Researcher: What is the target?

Modeller: It is a MogA/MoaB family molybdenum cofactor biosynthesis protein from Halobacteria. The site spans several helices and neighbouring loops, with many acidic side chains and some hydrophobic ones.

Researcher: The target sequence is MSPHHDHGVDEVSIALVTISTSRTKATDASGDAIVAAVTDTPGVTLSDRRLVDDDADAIETTLGNLVADPDVDAIVTTGGTGITPDDVTIDVAEDAFEVELPGFGEHFRRRSIEDIGTHAIATRATAGVIDQTVVFCLPGSEAAVTLGTEEIILPEIAHLVAMATR

The starting binder, a nanobody numbered sequentially along its chain, is QVQLVESGGGLVRPGGSLRLSCAASGSISSFYLMGWYRQAPGKQRELVARITSSGITRYADSVKGRFTISRDNAKNAVYLQMNSLKPEDTAVYYCNADNILDPVEKYWGQGTQVTVSS

The predicted pose of the binder on its target:
């Protein structure tokens, strides 16, 4: 048995980053949904929660700081994943990824197609690894973060973090 | 355009049960997430329960084990079975629907009153 299978139940710490110019922490329903899902998941905790503007430099700085934080195993972002000029999250994240996880975005869009059909092509959800930190980028809607967090991220996060920290 | 109409509220004694229904005027199959929120006087609206199109549920801690959400896409309806009701459950209950695309396109019903009083 490889060492990867022996690490599958360790405590995992997530940092949440909401990317929005219009929201505050008091008005961040999508972030609240992620917090609730994490809180209810054994073996997973939330260590940090940030709100940043739709600004490439701010997003890059925030991701860099969280990647450098030894108490953060994974980062989940919400917002800035569309196709408008202000949607810069995916461009910043993908430039920083050392390893891409294209299966995350593929699974997210496949599930989205069941509900919204071809409109799913406008959702740029993605995931990757920066250094030893796993990063998941979700759209901003509460439905999107519920799909990504509850159906994909939380079921797989312990395994992915174990793989990324080898 | 989808309209959501709640029904089934009313006055009930502590320990009693109610079943809320949310009827949609159109198809709910495009809404990944549907749920029930409640708002007591002077309080902020809070999540009670929600259900995904794949049937995954989440409940507020205060209602776990007492409330059950269910969804019937063929009938364009969402239900909330409320058992073991407490005075603290007194509120206006709102049905809500969201899709994956846009965080600002949430649909809300007009609400139904639930009053739990001896």
């Amino acid at each position: 048995m490889s060492p990867h299978h022996d690490h599958g139940v360790d405590e995992v710490s997530i940092a949440l980053v909401t990317i929005s110019t219009s929201r505050t922490k008091a008005t961040d329903a999508s972030g609240d949904a992620i917090v609730a899902a994490v809180t209810d998941t054994p073996g997973v905790t939330l260590s940090d929660r940030r709100l940043v503007d739709d600004d490439a430099d701010a997003i890059e700085t925030t991701l860099g700081n969280l990647v450098a934080d030894p108490d953060v195993d994974a980062i989940v972002t919400t917002g800035g994943t569309g196709i408008t000029p202000d949607d810069v999250t995916i461009d910043v994240a993908e430039d920083a990824f050392e390893v891409e996880l294209p299966g995350f975005g593929e699974h997210f869009r496949r599930r989205s197609i069941e509900d919204i059909g071809t409109h799913a092509i406008a959702t740029r959800a993605t995931a990757g690894v920066i250094d030893q930190t796993v990063v998941f980028c979700l759209p901003g809607s509460e439905a999107a973060v519920t799909l990504g967090t509850e159906e994909i991220i939380l079921p797989e996060i312990a395994h992915l973090v174990a793989m990324a920290t080898r | 355009q989808v309209q959501l109409v709640e029904s089934g509220g009313g006055l009930v004694r502590p320990g009693g049960s109610l079943r809320l229904s949310c009827a949609a005027s159109g198809s709910i199959s495009s809404f990944y997430l549907m749920g029930w929120y409640r708002q007591a006087p002077g309080k902020q609206r809070e999540l009670v329960a929600r259900i995904t199109s794949s049937g995954i549920t989440r409940y507020a801690d205060s209602v776990k084990g007492r409330f059950t959400i269910s969804r019937d896409n063929a009938k364009n309806a969402v239900y909330l079975q409320m058992n073991s009701l407490k005075p603290e459950d007194t509120a206006v209950y709102y049905c809500n629907a969201d899709n994956i695309l846009d965080p600002v396109e949430k649909y809300w019903g007009q609400g139904t009153q639930v009053t739990v009083s001896s």

How are variants judged?

Modeller: Each is compared with the parent, the best design so far. All structures and outcomes here come from computation, not measurement.

Researcher: Take S29Q and S30R in the binder's CDR1. Both serines graze target Asp115, and Ser30 also brushes Ile116.

Modeller: The pair is predicted to improve binding and becomes the parent. Gln29 lies against target Ile116 and His119, hydrogen bonding to both. Arg30 forms a salt bridge with Asp115 and bonds to the Glu114 backbone. Longer side chains probably reach partners the serines cannot.

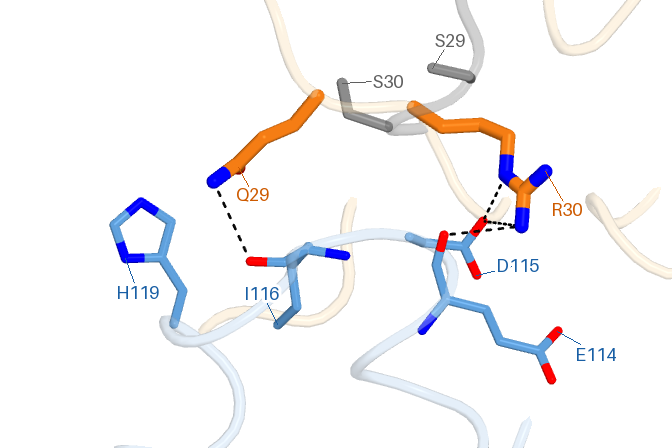
S29Q and S30R near target Glu114, Asp115, Ile116 and His119, with old side chains gray, new ones orange and target residues blue. The close-ups each come from a single predicted structure, whose polar contacts are dashed; the text counts only contacts that most of the models share.

Researcher: What about L33K, R50L and R58G? Leu33 rests against target Glu142 and Ala143. In CDR2, both arginines form salt bridges with target Glu150, and Arg58 also with Asp40.

Modeller: This variant ranks far worse, and the parent stays. It has no reliable pose. Removing positive charges that face acidic residues is a plausible cause, though Lys33 may contribute.

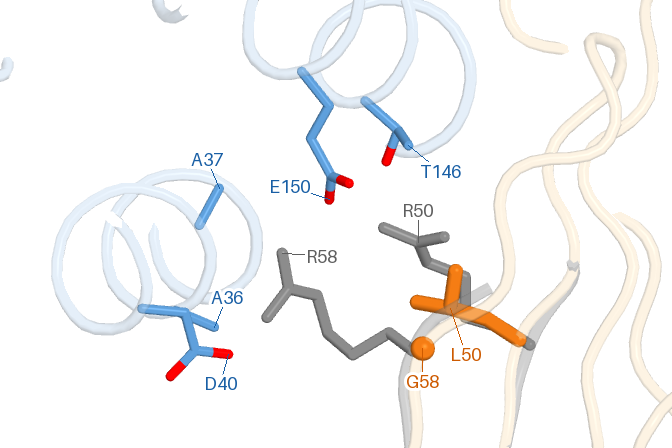
R50L and R58G laid onto the parent's pose, near target Asp40 and Glu150.

Researcher: In CDR3, consider L101S, D102E and P103V. Leu101 touches target His119. Asp102 hydrogen bonds to Thr81 and Gly82 but sits near the like-charged Asp87. Pro103 has no steady contact.

Modeller: Predicted affinity increases, so all three carry forward. Ser101 makes backbone hydrogen bonds with target Ser141, which Val103 just brushes. Glu102 keeps the old hydrogen bonds and lies against Thr81, Gly82 and Pro139, no longer close to Asp87. Backbone pairing and reduced repulsion may both help.

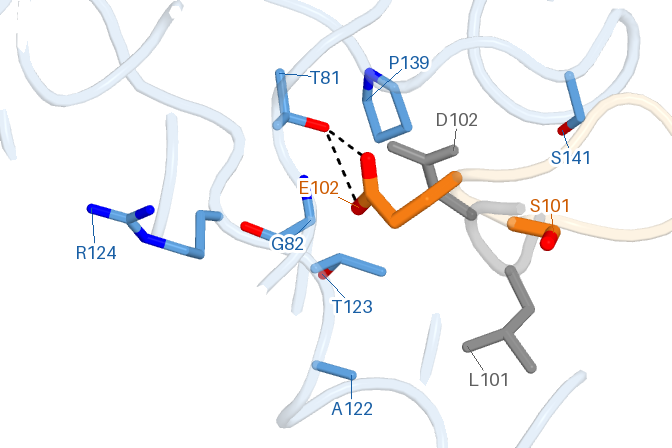
L101S and D102E near target Thr81, Gly82, Pro139 and Ser141.

Researcher: And R58W with I100N? Arg58 has its salt bridges, while Ile100 nestles among target Phe108, Ser112, Ile116, Ala143, Ala144 and Leu147.

Modeller: That is a much poorer predicted binder. Trp58 only skims target Ala36 and Asp40. Asn100 hydrogen bonds to Ser112 but loses most of the hydrophobic contacts. The new bond probably cannot repay the lost packing and charge pairing.

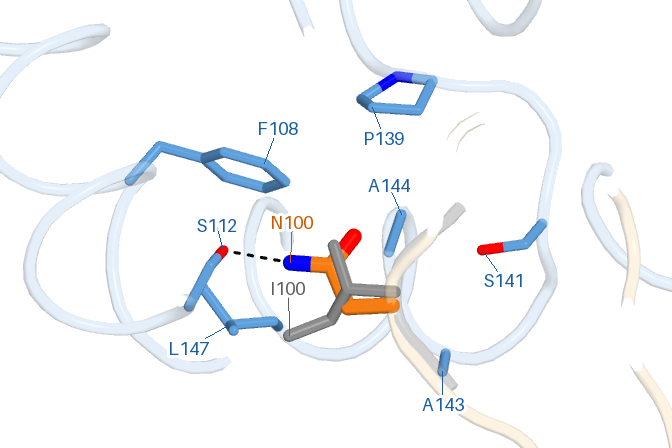
I100N near target Phe108, Ser112, Ala144 and Leu147.

Researcher: How do R30N and I100V fare? They replace the arginine paired with target Asp115 and that same isoleucine.

Modeller: Predicted affinity decreases. Asn30 makes only glancing contact, whereas Val100 still reaches target Phe108, Ala143, Ala144 and Leu147. The missing salt bridge is the likelier cause, although the replacements are not separated.

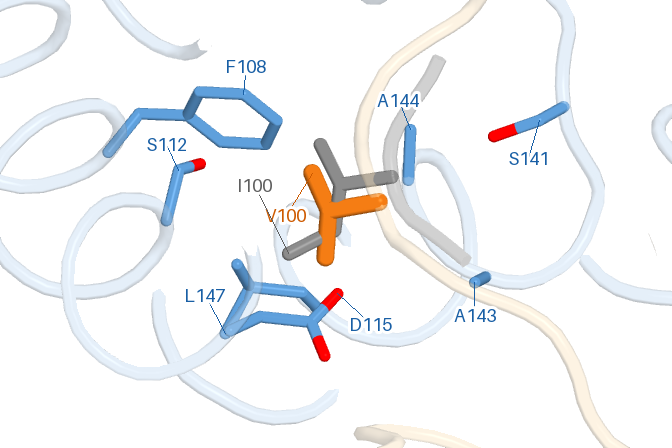
I100V near target Phe108, Ala143, Ala144 and Leu147.

Researcher: Consider S53G and D98L. Ser53 in CDR2 hydrogen bonds to target Asp115, and Asp98 in CDR3 to the backbone of Glu142 and Ala143.

Modeller: They are predicted to impair binding severely, leaving no trustworthy pose. Neither glycine nor leucine can make side-chain hydrogen bonds, so either loss could be responsible.

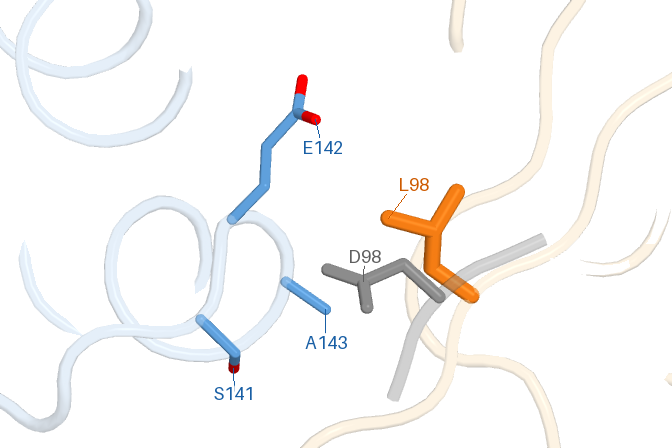
D98L near target Ser141, Glu142 and Ala143.

Researcher: What of R30K and L33Y? Arg30 engages target Asp115 and the Glu114 backbone, and Leu33 lies against Glu142 and Ala143.

Modeller: The variant ranks far worse. Lys30 keeps the salt bridge but not the backbone bond, and binder Gln29 loses target Ile116. Tyr33 adds a hydrogen bond to Glu142, yet its bulk may displace CDR1. The contacts do not fully explain so large a drop.

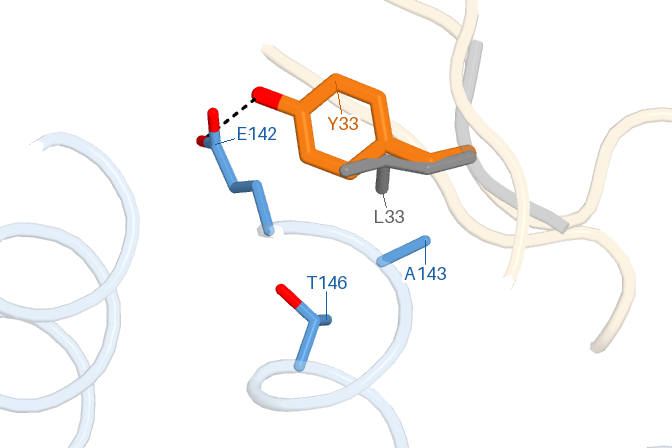
L33Y near target Glu142, Ala143 and Thr146.

Researcher: Suppose we take Y32F and S53Y. Tyr32 in CDR1 touches target Asp115, Ala143, Thr146 and Leu147 and hydrogen bonds to Glu151. Ser53 bonds to Asp115.

Modeller: Predicted affinity falls sharply. Phe32 retains most of the packing but has no hydroxyl for Glu151, while Tyr53 hardly reaches Asp115. Binder Gln29 again loses target Ile116. Losing polar anchors plausibly loosens the fit.

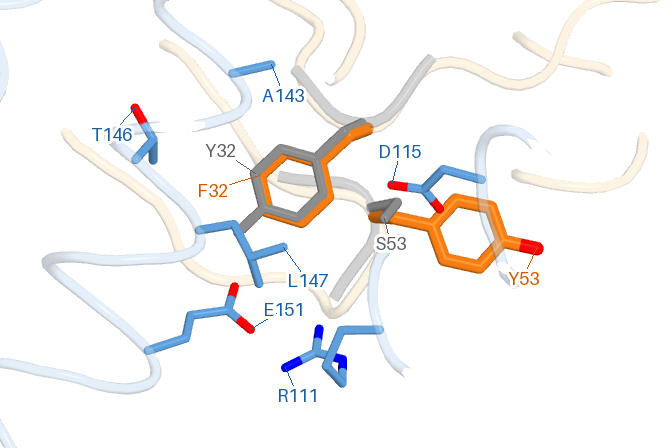
Y32F and S53Y near target Asp115, Leu147 and Glu151.

Researcher: And L33F with S53M, replacing the leucine beside target Glu142 and the serine bonded to Asp115?

Modeller: This is a far poorer predicted binder. Phe33 adds contact with target Thr146, and Met53 leans on Glu114 and Asp115 without the hydrogen bond. Binder Gln29 and Arg30 lose their bonds to the Ile116 and Glu114 backbone, suggesting that added bulk shifts CDR1.

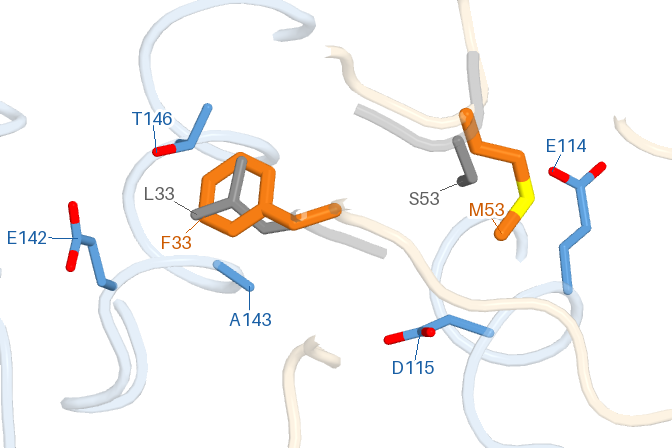
L33F and S53M near target Glu114, Asp115, Glu142 and Thr146.

Researcher: What happens with R58Y, I100T and S101T? Arg58 pairs with target Asp40 and Glu150, Ile100 occupies the pocket by Phe108, and Ser101 bonds to Ser141.

Modeller: Together they are predicted to impair binding. Tyr58 cannot make salt bridges. Thr100 hydrogen bonds to target Ser112 but leaves Phe108, and Thr101 touches Ile116 but loses the backbone-to-backbone bond with Ser141. Any of these losses could matter.

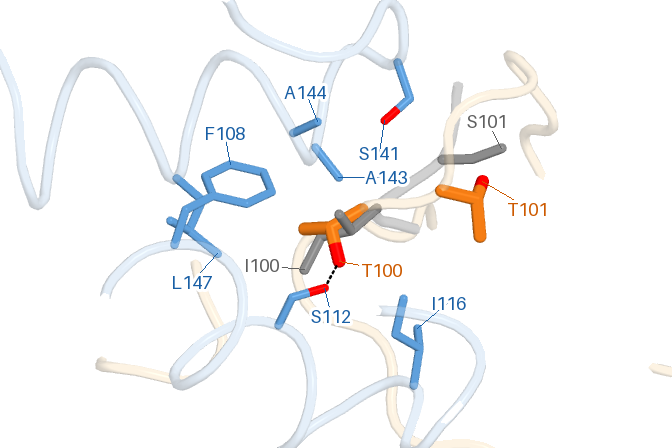
I100T and S101T near target Phe108, Ser112, Ile116 and Ser141.

Researcher: Take F31N and S53A. Phe31 in CDR1 only grazes target Asp115, to which Ser53 hydrogen bonds.

Modeller: The pair ranks far worse, with no dependable pose. Alanine lacks the serine's hydroxyl, which may be the problem, though Phe31 could also support its loop's shape.

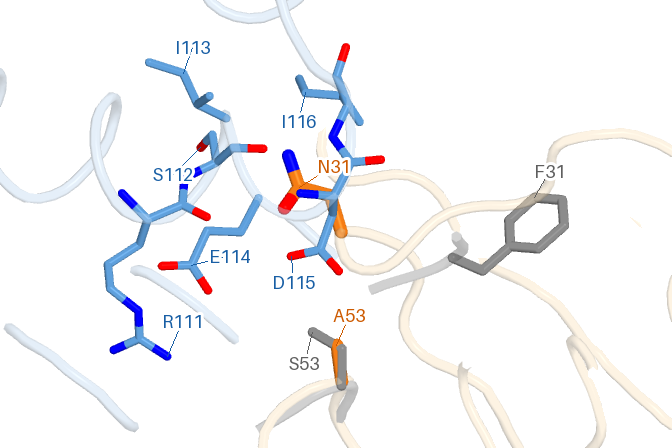
F31N and S53A laid onto the parent's pose, near target Arg111, Glu114 and Asp115.

Researcher: How about I100V with V104N? Ile100 sits in its pocket, and Val104 lightly touches target Arg23, Gly140 and Ser141.

Modeller: Predicted affinity is about unchanged, so the parent stays. Val100 keeps target Phe108, Ile116, Ala143 and Ala144. Asn104 hydrogen bonds to the target's Ser30 and Glu142 backbone. Valine seems tolerable here, unless those new bonds mask a small cost.

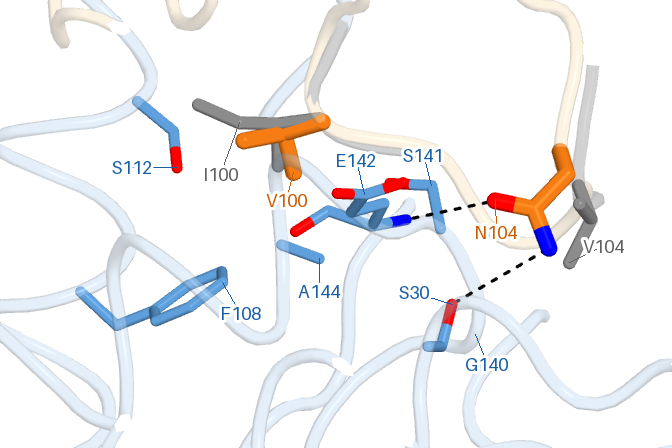
I100V and V104N near target Ser30, Phe108, Glu142 and Ala144.

Researcher: And F31Y with Y32H? Phe31 skims target Asp115, while Tyr32 spans Asp115 to Leu147 and bonds to Glu151.

Modeller: The variant ranks about level with the parent and is not kept. Tyr31 has no steady contact. His32 gives up target Glu151 but hydrogen bonds to Arg111 and Asp115, still touching Ala143 and Leu147. A ring with new polar partners may offset the losses, which include backbone contacts from binder Gln29 and Arg30.

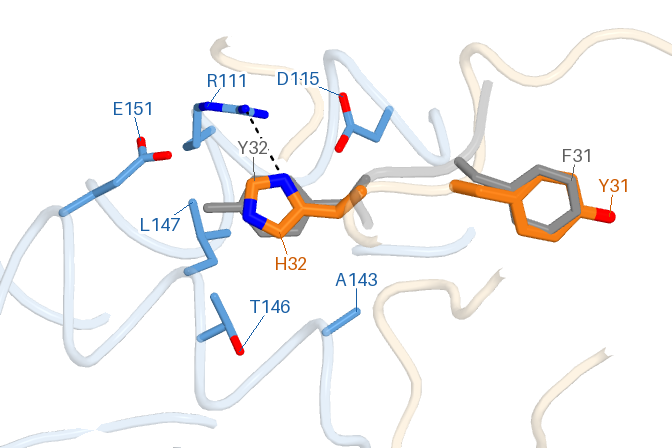
F31Y and Y32H near target Arg111, Asp115, Leu147 and Glu151.

Researcher: Consider F31R, I100M and S101P. Phe31 is marginal to the interface, Ile100 sits against target Phe108, and Ser101 pairs with Ser141.

Modeller: Predicted affinity decreases greatly. Arg31 finds no steady partner. Pro101 makes backbone bonds with target Gly140 and Ser141, but Met100 leaves the pocket for His119, and binder Tyr32 loses its bond to Glu151. The vacated pocket is a likely contributor.

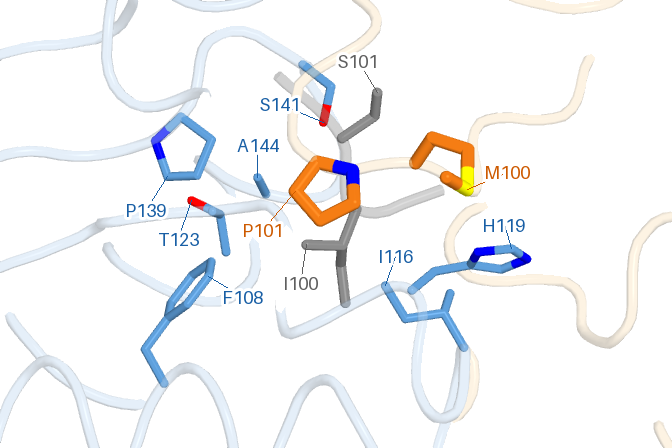
I100M and S101P near target Phe108, His119 and Ser141.

Researcher: What about R30H and E102L? Arg30 pairs with target Asp115, and Glu102 hydrogen bonds to Thr81 and Gly82.

Modeller: They are predicted to impair binding greatly. His30 scarcely contacts Asp115, and binder Ser53 loses its bond there too. Leu102 lies against target Gly82, Ala122, Thr123 and Pro139 without hydrogen bonding. Nonpolar contact seems a poor exchange, though either replacement could dominate.

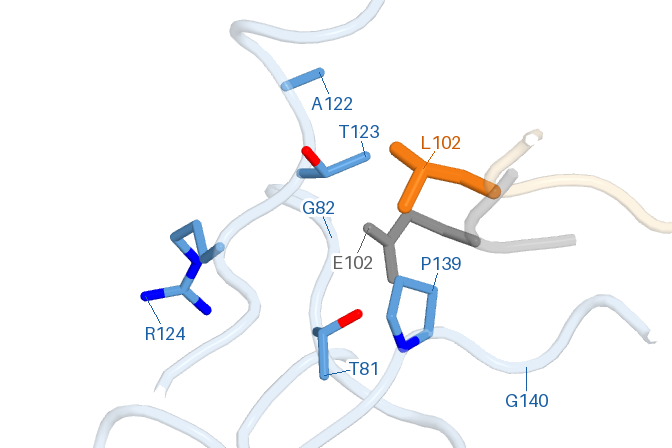
E102L near target Thr81, Gly82, Thr123 and Pro139.

Researcher: And N99L with V104P? Asn99 touches target Ile116 and bonds through its backbone to Ser141. Val104 brushes Arg23, Gly140 and Ser141.

Modeller: This is a better predicted binder, and both replacements are kept. Leu99 retains the backbone bond, and Pro104 makes the same light contacts. Elsewhere, binder Tyr32, Leu33 and Glu102 gain target Arg111, Thr146 and Thr123, respectively. Proline may stiffen CDR3, but the direct contacts do not explain the gain.

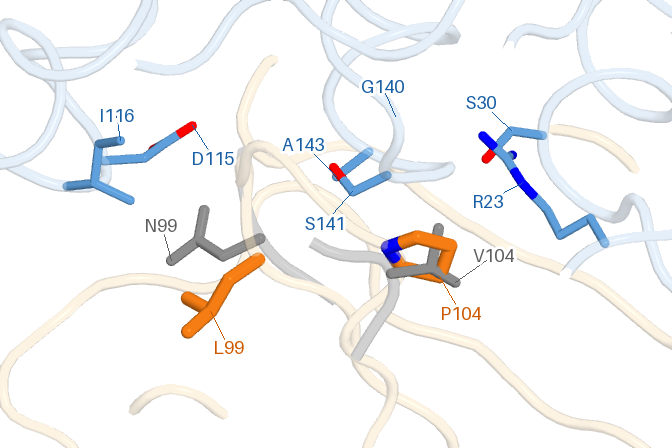
N99L and V104P near target Arg23, Ile116, Gly140 and Ser141.

Researcher: Which design is best overall?

Modeller: That one, which ranks far better than the start and has a confidently predicted interface. It carries S29Q, S30R, N99L, L101S, D102E, P103V and V104P.

Its sequence is QVQLVESGGGLVRPGGSLRLSCAASGSIQRFYLMGWYRQAPGKQRELVARITSSGITRYADSVKGRFTISRDNAKNAVYLQMNSLKPEDTAVYYCNADLISEVPEKYWGQGTQVTVSS

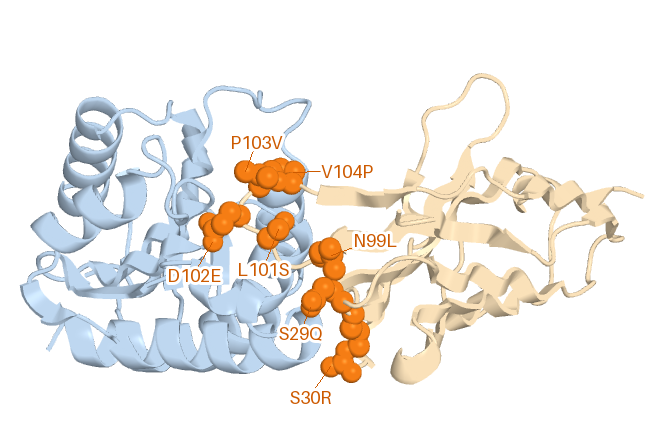
The final complex, with the target pale blue, the binder pale orange and side chains that differ from the start as orange spheres.

Researcher: So what does this target want from a binder?

Modeller: The predictions favor arginines at binder positions 30, 50 and 58, facing target Asp115, Glu150 and Asp40. They favor Gln29 beside target Ile116 and His119, a ring that can hydrogen bond at 32, a compact leucine at 33 and serine at 53.

In CDR3, they favor a branched hydrophobic residue at 100 for the pocket around target Phe108. Around it, binder Asp98 bonds to the Glu142 and Ala143 backbone, Leu99 and Ser101 to Ser141, and Glu102 to Thr81 and Gly82, with Pro104 perhaps steadying the loop.

They disfavor removing those arginines or the hydrogen-bonding groups at 53, 98 and 102, placing aromatics at 33, and putting polar residues or methionine at 100. Because replacements always come in groups, each single-position preference remains an inference.